Interviewer: The site on this alphaproteobacterial YdhG-like domain-containing protein mixes greasy methionines and tyrosines with histidines, lysines and exposed backbone. How does a nanobody satisfy both kinds of chemistry?

The target: MSNDIAKFCTMVEDRFTPTIKALANIILQNDAAAIRSIGKMMSSDALLYCQQDIMKYAITCHAKHISLHLMPIYCYADIHTKYKNLIKAGKFQKGCINFSNLDDIPLMEIGQMIVECAAKPYPTQYQLDRLLK

The starting nanobody: QVQLVETGGGSVQAGDSLTLSCAASERTDDLNVFGWYRQVPGKEREPVAALNSDDGETNYADSVEGRFTISRDNAKNTMYLRMSSLKPEDTAVYYCAAAEDELLFEIKAYWGQGTQVTVSS

Predicted complex (target, then binder):
Amino acid sequence: MSNDIAKFCTMVEDRFTPTIKALANIILQNDAAAIRSIGKMMSSDALLYCQQDIMKYAITCHAKHISLHLMPIYCYADIHTKYKNLIKAGKFQKGCINFSNLDDIPLMEIGQMIVECAAKPYPTQYQLDRLLK
Amino acid sequence: QVQLVETGGGSVQAGDSLTLSCAASERTDDLNVFGWYRQVPGKEREPVAALNSDDGETNYADSVEGRFTISRDNAKNTMYLRMSSLKPEDTAVYYCAAAEDELLFEIKAYWGQGTQVTVSS
Repeated sequence: MSNDIAKFCTMVEDRFTPTIKALANIILQNDAAAIRSIGKMMSSDALLYCQQDIMKYAITCHAKHISLHLMPIYCYADIHTKYKNLIKAGKFQKGCINFSNLDDIPLMEIGQMIVECAAKPYPTQYQLDRLLK
Repeated sequence: QVQLVETGGGSVQAGDSLTLSCAASERTDDLNVFGWYRQVPGKEREPVAALNSDDGETNYADSVEGRFTISRDNAKNTMYLRMSSLKPEDTAVYYCAAAEDELLFEIKAYWGQGTQVTVSS
């Protein structure tokens, strides 16, 4: 286990650590271009995964749920629609998936989703346009 | 296109209370993440309070915890910041912000134009 995952897990309740470790490793295993670090989202500690120094994925932990954040599901509606239909154990928002019930996280489907995210162009044209502003 | 408008700012004495309101220009049920930020001239904008309406989780800056309360009235499409026991150090322009989720807050949050709060000693 990398130092970043272990360090992040010291910042959360123990009941969340198995799921955080599983999600962090699924991203590592299925999208090698995304480089992990500890950072912030909305002032909360996060595991960030950046490609070309632009955030692509993140994991945050909250009082009642774990959030998986994926820029590709925001940018590529086909991935969002497909996996919203396949991953019933999470609540889908525009670019985030919230997991409140930690007993039934569909890790195989999440892995498949990351593979599809990794196959899409990144940074996306949307993000490139924002960087030029 | 959602626009946010803050109201309720003003000048008060140390120890007083104020409630700020943040109204959205149009109803949207998709907004799930809300925040209040403040800025003193010459300094960076800093977080004050945040609300995730998905589970009701709130977070506060250490300097305001126990004194400030963030809340939302979904029926009125309005967010509030109740500020009590105000100190001169709370003097700032206060901004509300909202987004569809945490990811979108980082990249395209909607922001208000700000309301001045001034606390005299």

Designer: Mostly through CDR3, with help from CDR2. Every structure and binding effect here comes from a prediction model, not a laboratory test. Numbering is sequential along each chain, not an antibody scheme. Replaced residues are always the binder's, and the partners they touch are the target's.

Interviewer: Take E102D+L104P in CDR3. E102 hydrogen-bonds to the target's T60 and H62, while L104 lies against Y74 and K94. Would you expect a looser hold?

Designer: Yes, far looser, and the model cannot place this candidate confidently. Aspartate shortens the reach and proline constrains the backbone, so either could disrupt the loop.

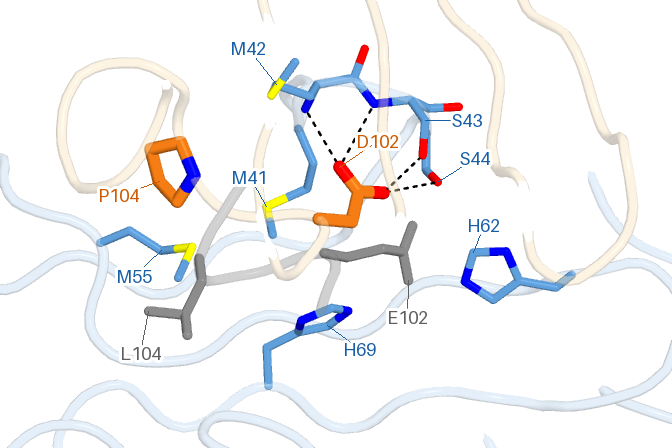
E102D+L104P near the target's M42, H62 and H69, with old side chains gray, new ones orange and target residues blue. The close-ups each come from a single predicted structure, whose polar contacts are dashed; some don't hold up in repeat predictions, and the text doesn't count them.

Interviewer: In D55T+L104M, CDR2's D55 gives up its position against K64 and H65, and L104 changes again. What is the expected outcome?

Designer: Probably diminished binding. T55 touches H65 without the former hydrogen bond, and M104 leaves K94 for M71, Y126 and R130, keeping Y74. Those new partners apparently don't compensate for lost polar contacts, including the bond from binder D101 to the target's C96 backbone.

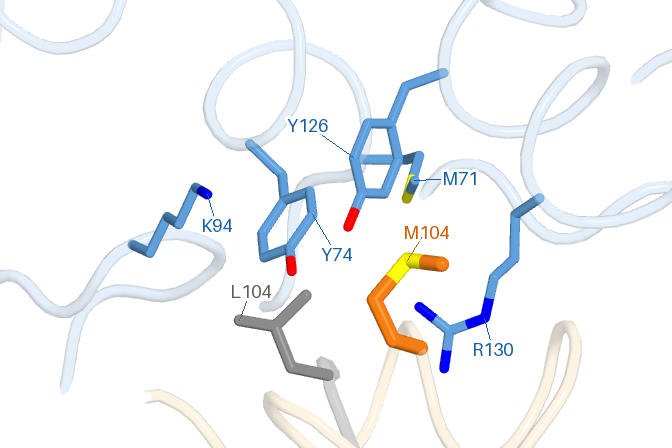
L104M with the target's M71, Y74, K94, Y126 and R130.

Interviewer: Consider D101N+I107F. D101 hydrogen-bonds to the backbone of K94, G95 and C96, and CDR3's I107 rests on M71 and Y74. Does this retain, exceed or fall short of the working design's predicted binding?

Designer: It falls far short, with no reliable pose. A carboxylate is well suited to backbone NH groups, and asparagine turns one of its acceptors into a donor. The bulkier phenylalanine could also contribute.

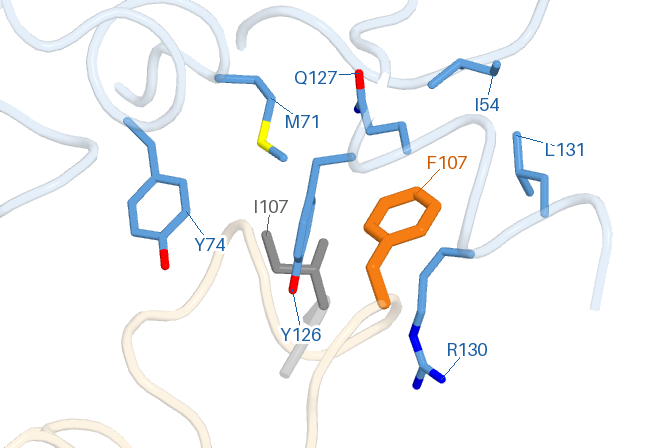
I107F near the target's M71, Y74, Y126 and R130.

Interviewer: D101N+F105M also swaps out a ring that leans on M42. Is it predicted to bind worse?

Designer: Yes, much worse, again without a dependable pose. D101N is the shared suspect, though it is never tested alone.

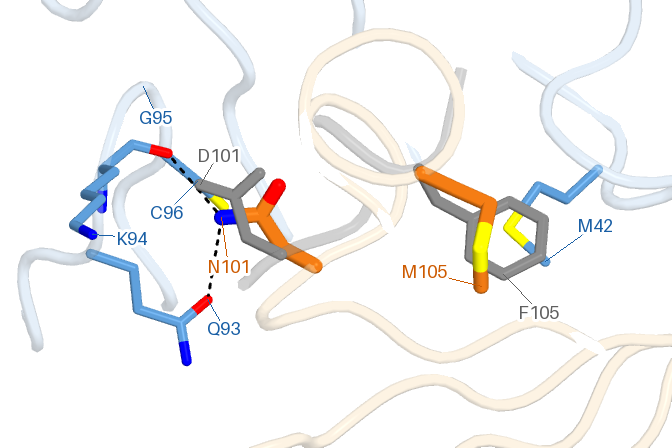
D101N+F105M beside the target's M42 and Q93 through C96.

Interviewer: E100D+I107T changes the CDR3 glutamate against K94 and the isoleucine on M71 and Y74. What's the likely effect?

Designer: Likely a large loss in binding. D100 bonds to Y74 instead, and T107 only grazes R130. Threonine is smaller and more polar, so it plausibly leaves the hydrophobic patch uncovered. The working design is still the starting one.

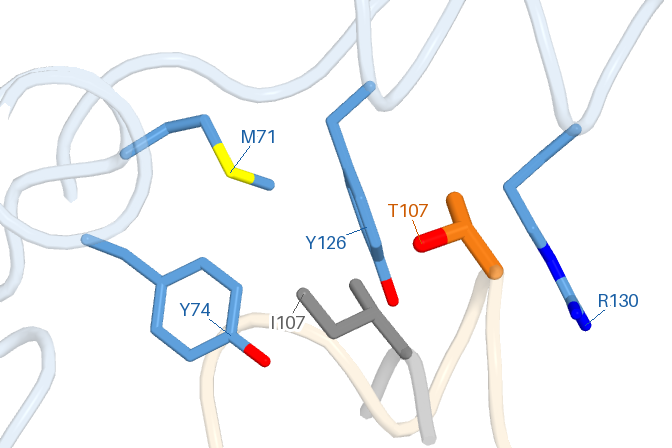
I107T with the target's M71, Y74, Y126 and R130.

Interviewer: Would you expect N52I+K108R to loosen the hold? CDR2's N52 only brushes H65, and CDR3's K108 hydrogen-bonds to Y74.

Designer: No, the prediction is a tighter hold, and this becomes the working design. I52 settles against H62, while R108 preserves the Y74 bond. Nonpolar surface against the histidine ring may explain the gain, but the replacements aren't separated.

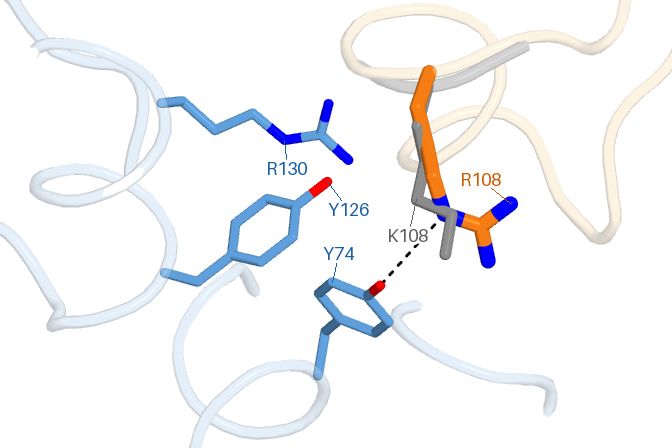
K108R near the target's Y74, Y126 and R130.

Interviewer: What outcome do you expect from A50E+D101I? CDR2's A50 hardly reaches M42, and D101 holds the target's K94 to C96 backbone.

Designer: Probably greatly diminished binding, in a different pose. E50 finds no stable partner, and I101 ends up on Y74. An isoleucine side chain cannot hydrogen-bond, which may release the loop.

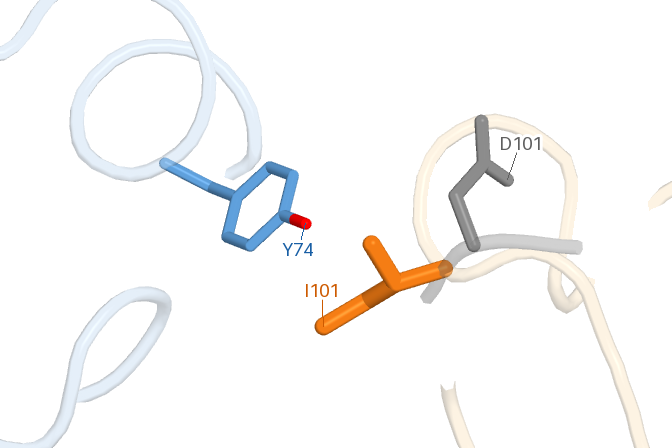
D101I near the target's Y74, with the old binder laid onto the new pose.

Interviewer: In N32S+E102H, CDR1's N32 skims Q93, while E102 bonds to T60 and H62 and touches M42 and H69. How does it compare with the working design?

Designer: Its predicted binding falls short. S32 bonds to Q93 and H102 to the M41 backbone, but the T60 and H62 bonds go, and binder I52 leaves H62. Perhaps the rigid ring fits poorly among these neighbours.

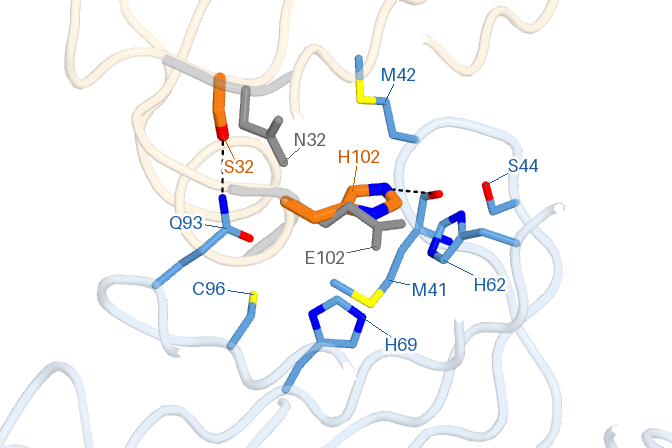
N32S+E102H with the target's M41, M42, H62, H69 and Q93.

Interviewer: E102M+R108S replaces that same glutamate and the arginine bonded to Y74. Is it going to bind worse?

Designer: No, better, according to the model, so both replacements carry forward. M102 nestles among M41, M42, H62 and H69, while S108 just skirts Y126 and R130. Binder I52 also reaches M42, and binder N59 bonds to the target's S44. A flexible nonpolar chain may suit this methionine-lined spot well enough to outweigh the lost hydrogen bonds.

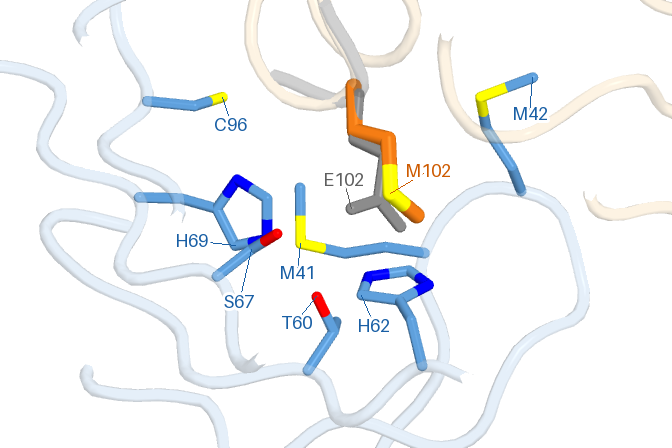
E102M among the target's M41, M42, T60, H62 and H69.

Interviewer: What's the likely effect of F34T+D101W? CDR1's F34 scarcely meets M42, and D101 still bonds to the K94 and G95 backbone.

Designer: Likely a large loss, with the binder docked differently. T34 has no lasting contact, and W101 lies among M41, M42, M55, M71 and Y74. That hydrophobic packing apparently cannot substitute for the backbone anchor.

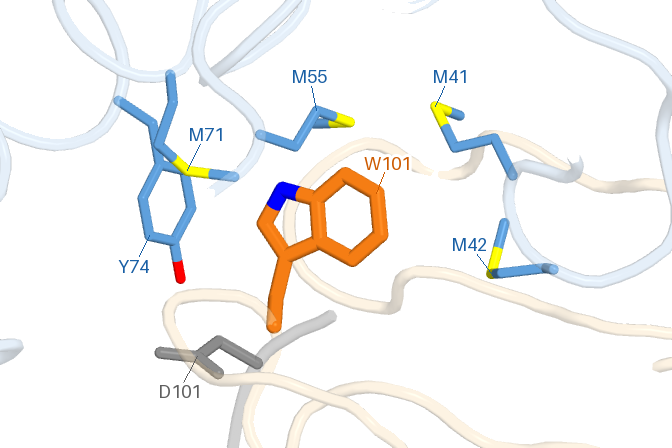
D101W with the target's M41, M42, M55, M71 and Y74, the old binder laid onto the new pose.

Interviewer: D101N+L103A alters that aspartate and the leucine against H69, M71 and G95. Would you expect the hold to loosen?

Designer: Yes, greatly. N101 loses the backbone bonds and only brushes M71, Y74 and G95, while A103 keeps just M71. The loop probably loses both a polar anchor and hydrophobic filling.

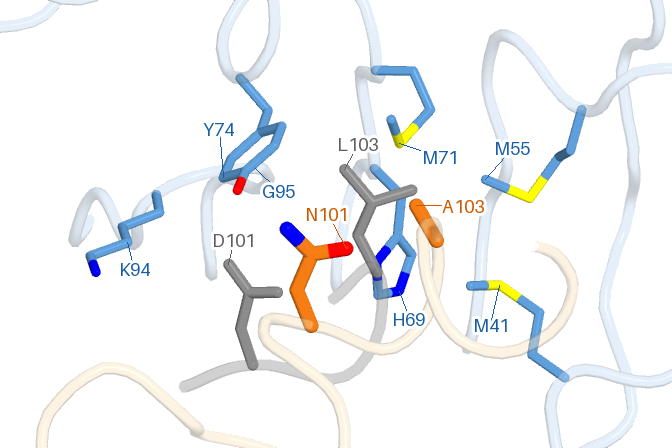
D101N+L103A near the target's H69, M71, Y74, K94 and G95.

Interviewer: And the expected outcome of N32L+L104Y? N32 is at the edge of Q93, and L104 sits against Y74 and K94.

Designer: Probably much weaker binding. L32 stays marginal, and Y104 leaves K94 to lie on M71, Y74, Y126 and Q127. Binder D101 loses its bond to the K94 backbone, so the larger ring may pull the loop out of position.

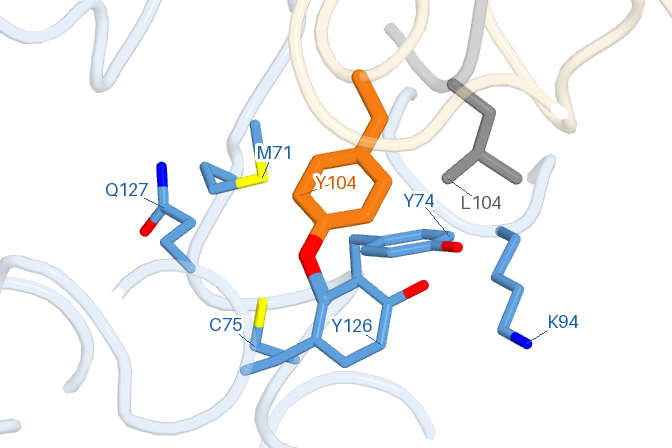
L104Y with the target's M71, Y74, K94, Y126 and Q127.

Interviewer: D55G+L104M changes that leucine and D55, now only lightly touching K64 and H65. Does it retain, exceed or fall short of the working design's binding?

Designer: It is predicted to fall short. G55 makes no steady contact, and M104 keeps both Y74 and K94, so the direct contacts explain little. Elsewhere, binder I52 leaves M42 and binder L103 leaves H69. Glycine may make CDR2 floppier, or methionine may fit less snugly.

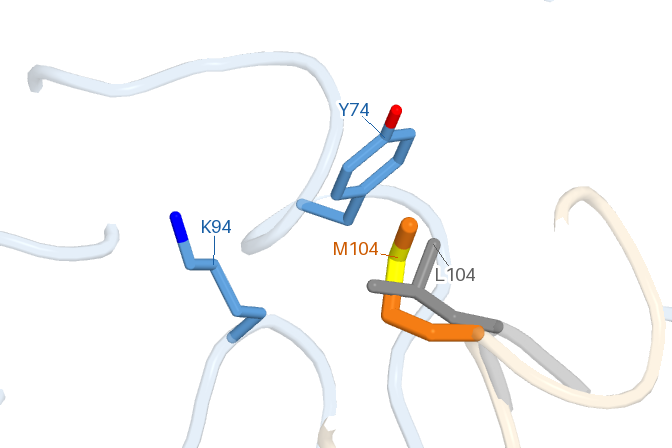
L104M against the target's Y74 and K94.

Interviewer: With I52N+I107L, the outgoing I52 touches M42 and H62, and I107 touches M71, Y74 and Y126. Is binding predicted to be worse?

Designer: Yes, far worse. N52 merely grazes H65, whereas L107 keeps the same partners, including a backbone bond to R130. That points toward position 52, consistent with the earlier gain, though leucine's different branching could matter too.

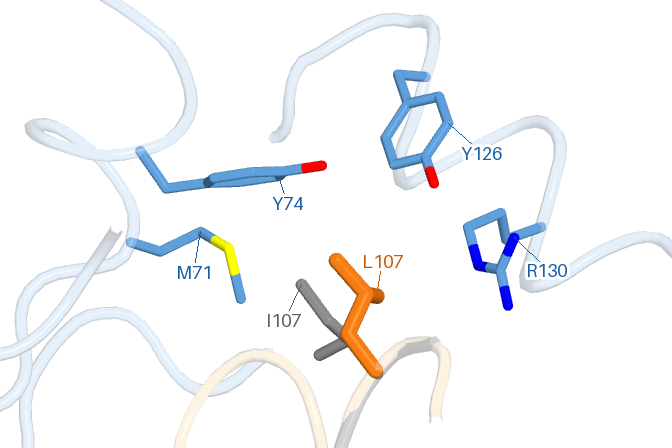
I107L with the target's M71, Y74, Y126 and R130.

Interviewer: What's the likely effect of M102E+S108K? M102 sits among M41, M42, H62 and H69, and S108 barely reaches Y126 and R130.

Designer: Likely a loss. E102 regains its bonds to T60 and H62, and K108 its bond to Y74, but position 102 loses the methionines and binder N59 loses S44. Packing again seems worth more here than those restored bonds.

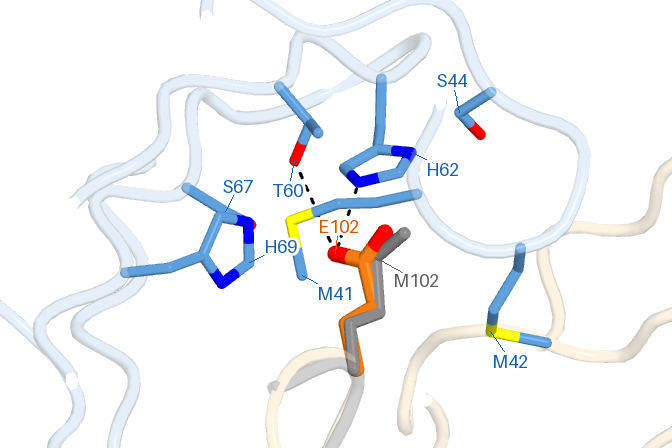
M102E near the target's M41, M42, T60, H62 and H69.

Interviewer: Would you expect E57S+D101S to loosen the hold? CDR2's E57 hydrogen-bonds to H62, and D101 to the K94 and G95 backbone.

Designer: Yes, a far looser hold is predicted, and the pose shifts. S57 only brushes H62 and A63, and S101 has no consistent partner. Both serines are uncharged and probably too short to keep the bonds.

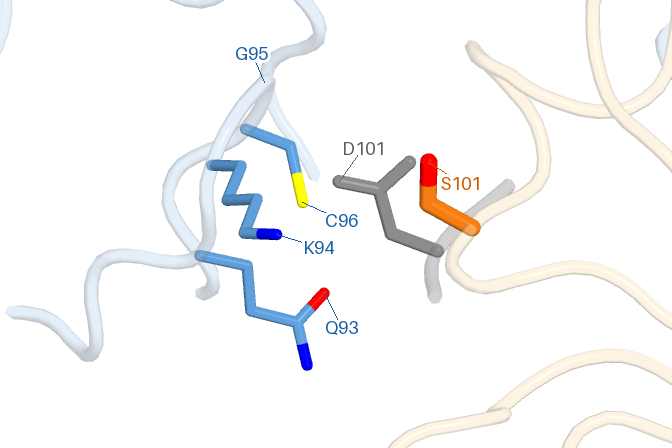
D101S beside the target's Q93, K94, G95 and C96.

Interviewer: Which design comes out best overall?

Designer: The one differing from the start by N52I+E102M+K108S. It is predicted to bind far better than the starting nanobody, with a confidently modelled interface.

Its sequence: QVQLVETGGGSVQAGDSLTLSCAASERTDDLNVFGWYRQVPGKEREPVAALISDDGETNYADSVEGRFTISRDNAKNTMYLRMSSLKPEDTAVYYCAAAEDMLLFEISAYWGQGTQVTVSS

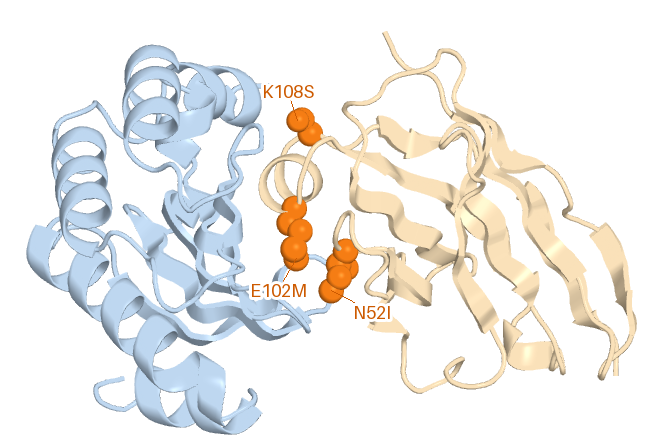
The whole final complex, with the target pale blue, the binder pale orange and side chains that differ from the start as orange spheres.

Interviewer: So what does this target want from a binder?

Designer: The predictions favor a polar anchor surrounded by fitted hydrophobic side chains. The anchor is binder D101, on the target's K94 and G95 backbone. Every candidate replacing it fares far worse, even with asparagine. They also favor isoleucine at binder position 52 and flexible methionine at 102, both against the target's M42 and H62.

Binder L103, L104 and I107 cover the target's M71 and Y74 region, and no candidate changing them improves. Binder F105 and E106 hold the target's M41 and M42 stretch, while binder E57 and N59 bond to its H62 and S44. Position 108 seems not to need its bond to the target's Y74.

The predictions argue against losing the aspartate at 101, putting proline or a large ring at 104, shrinking 103 or 107, or returning 52 and 102 to polar residues. Because replacements always come in pairs, each single-position preference remains an inference.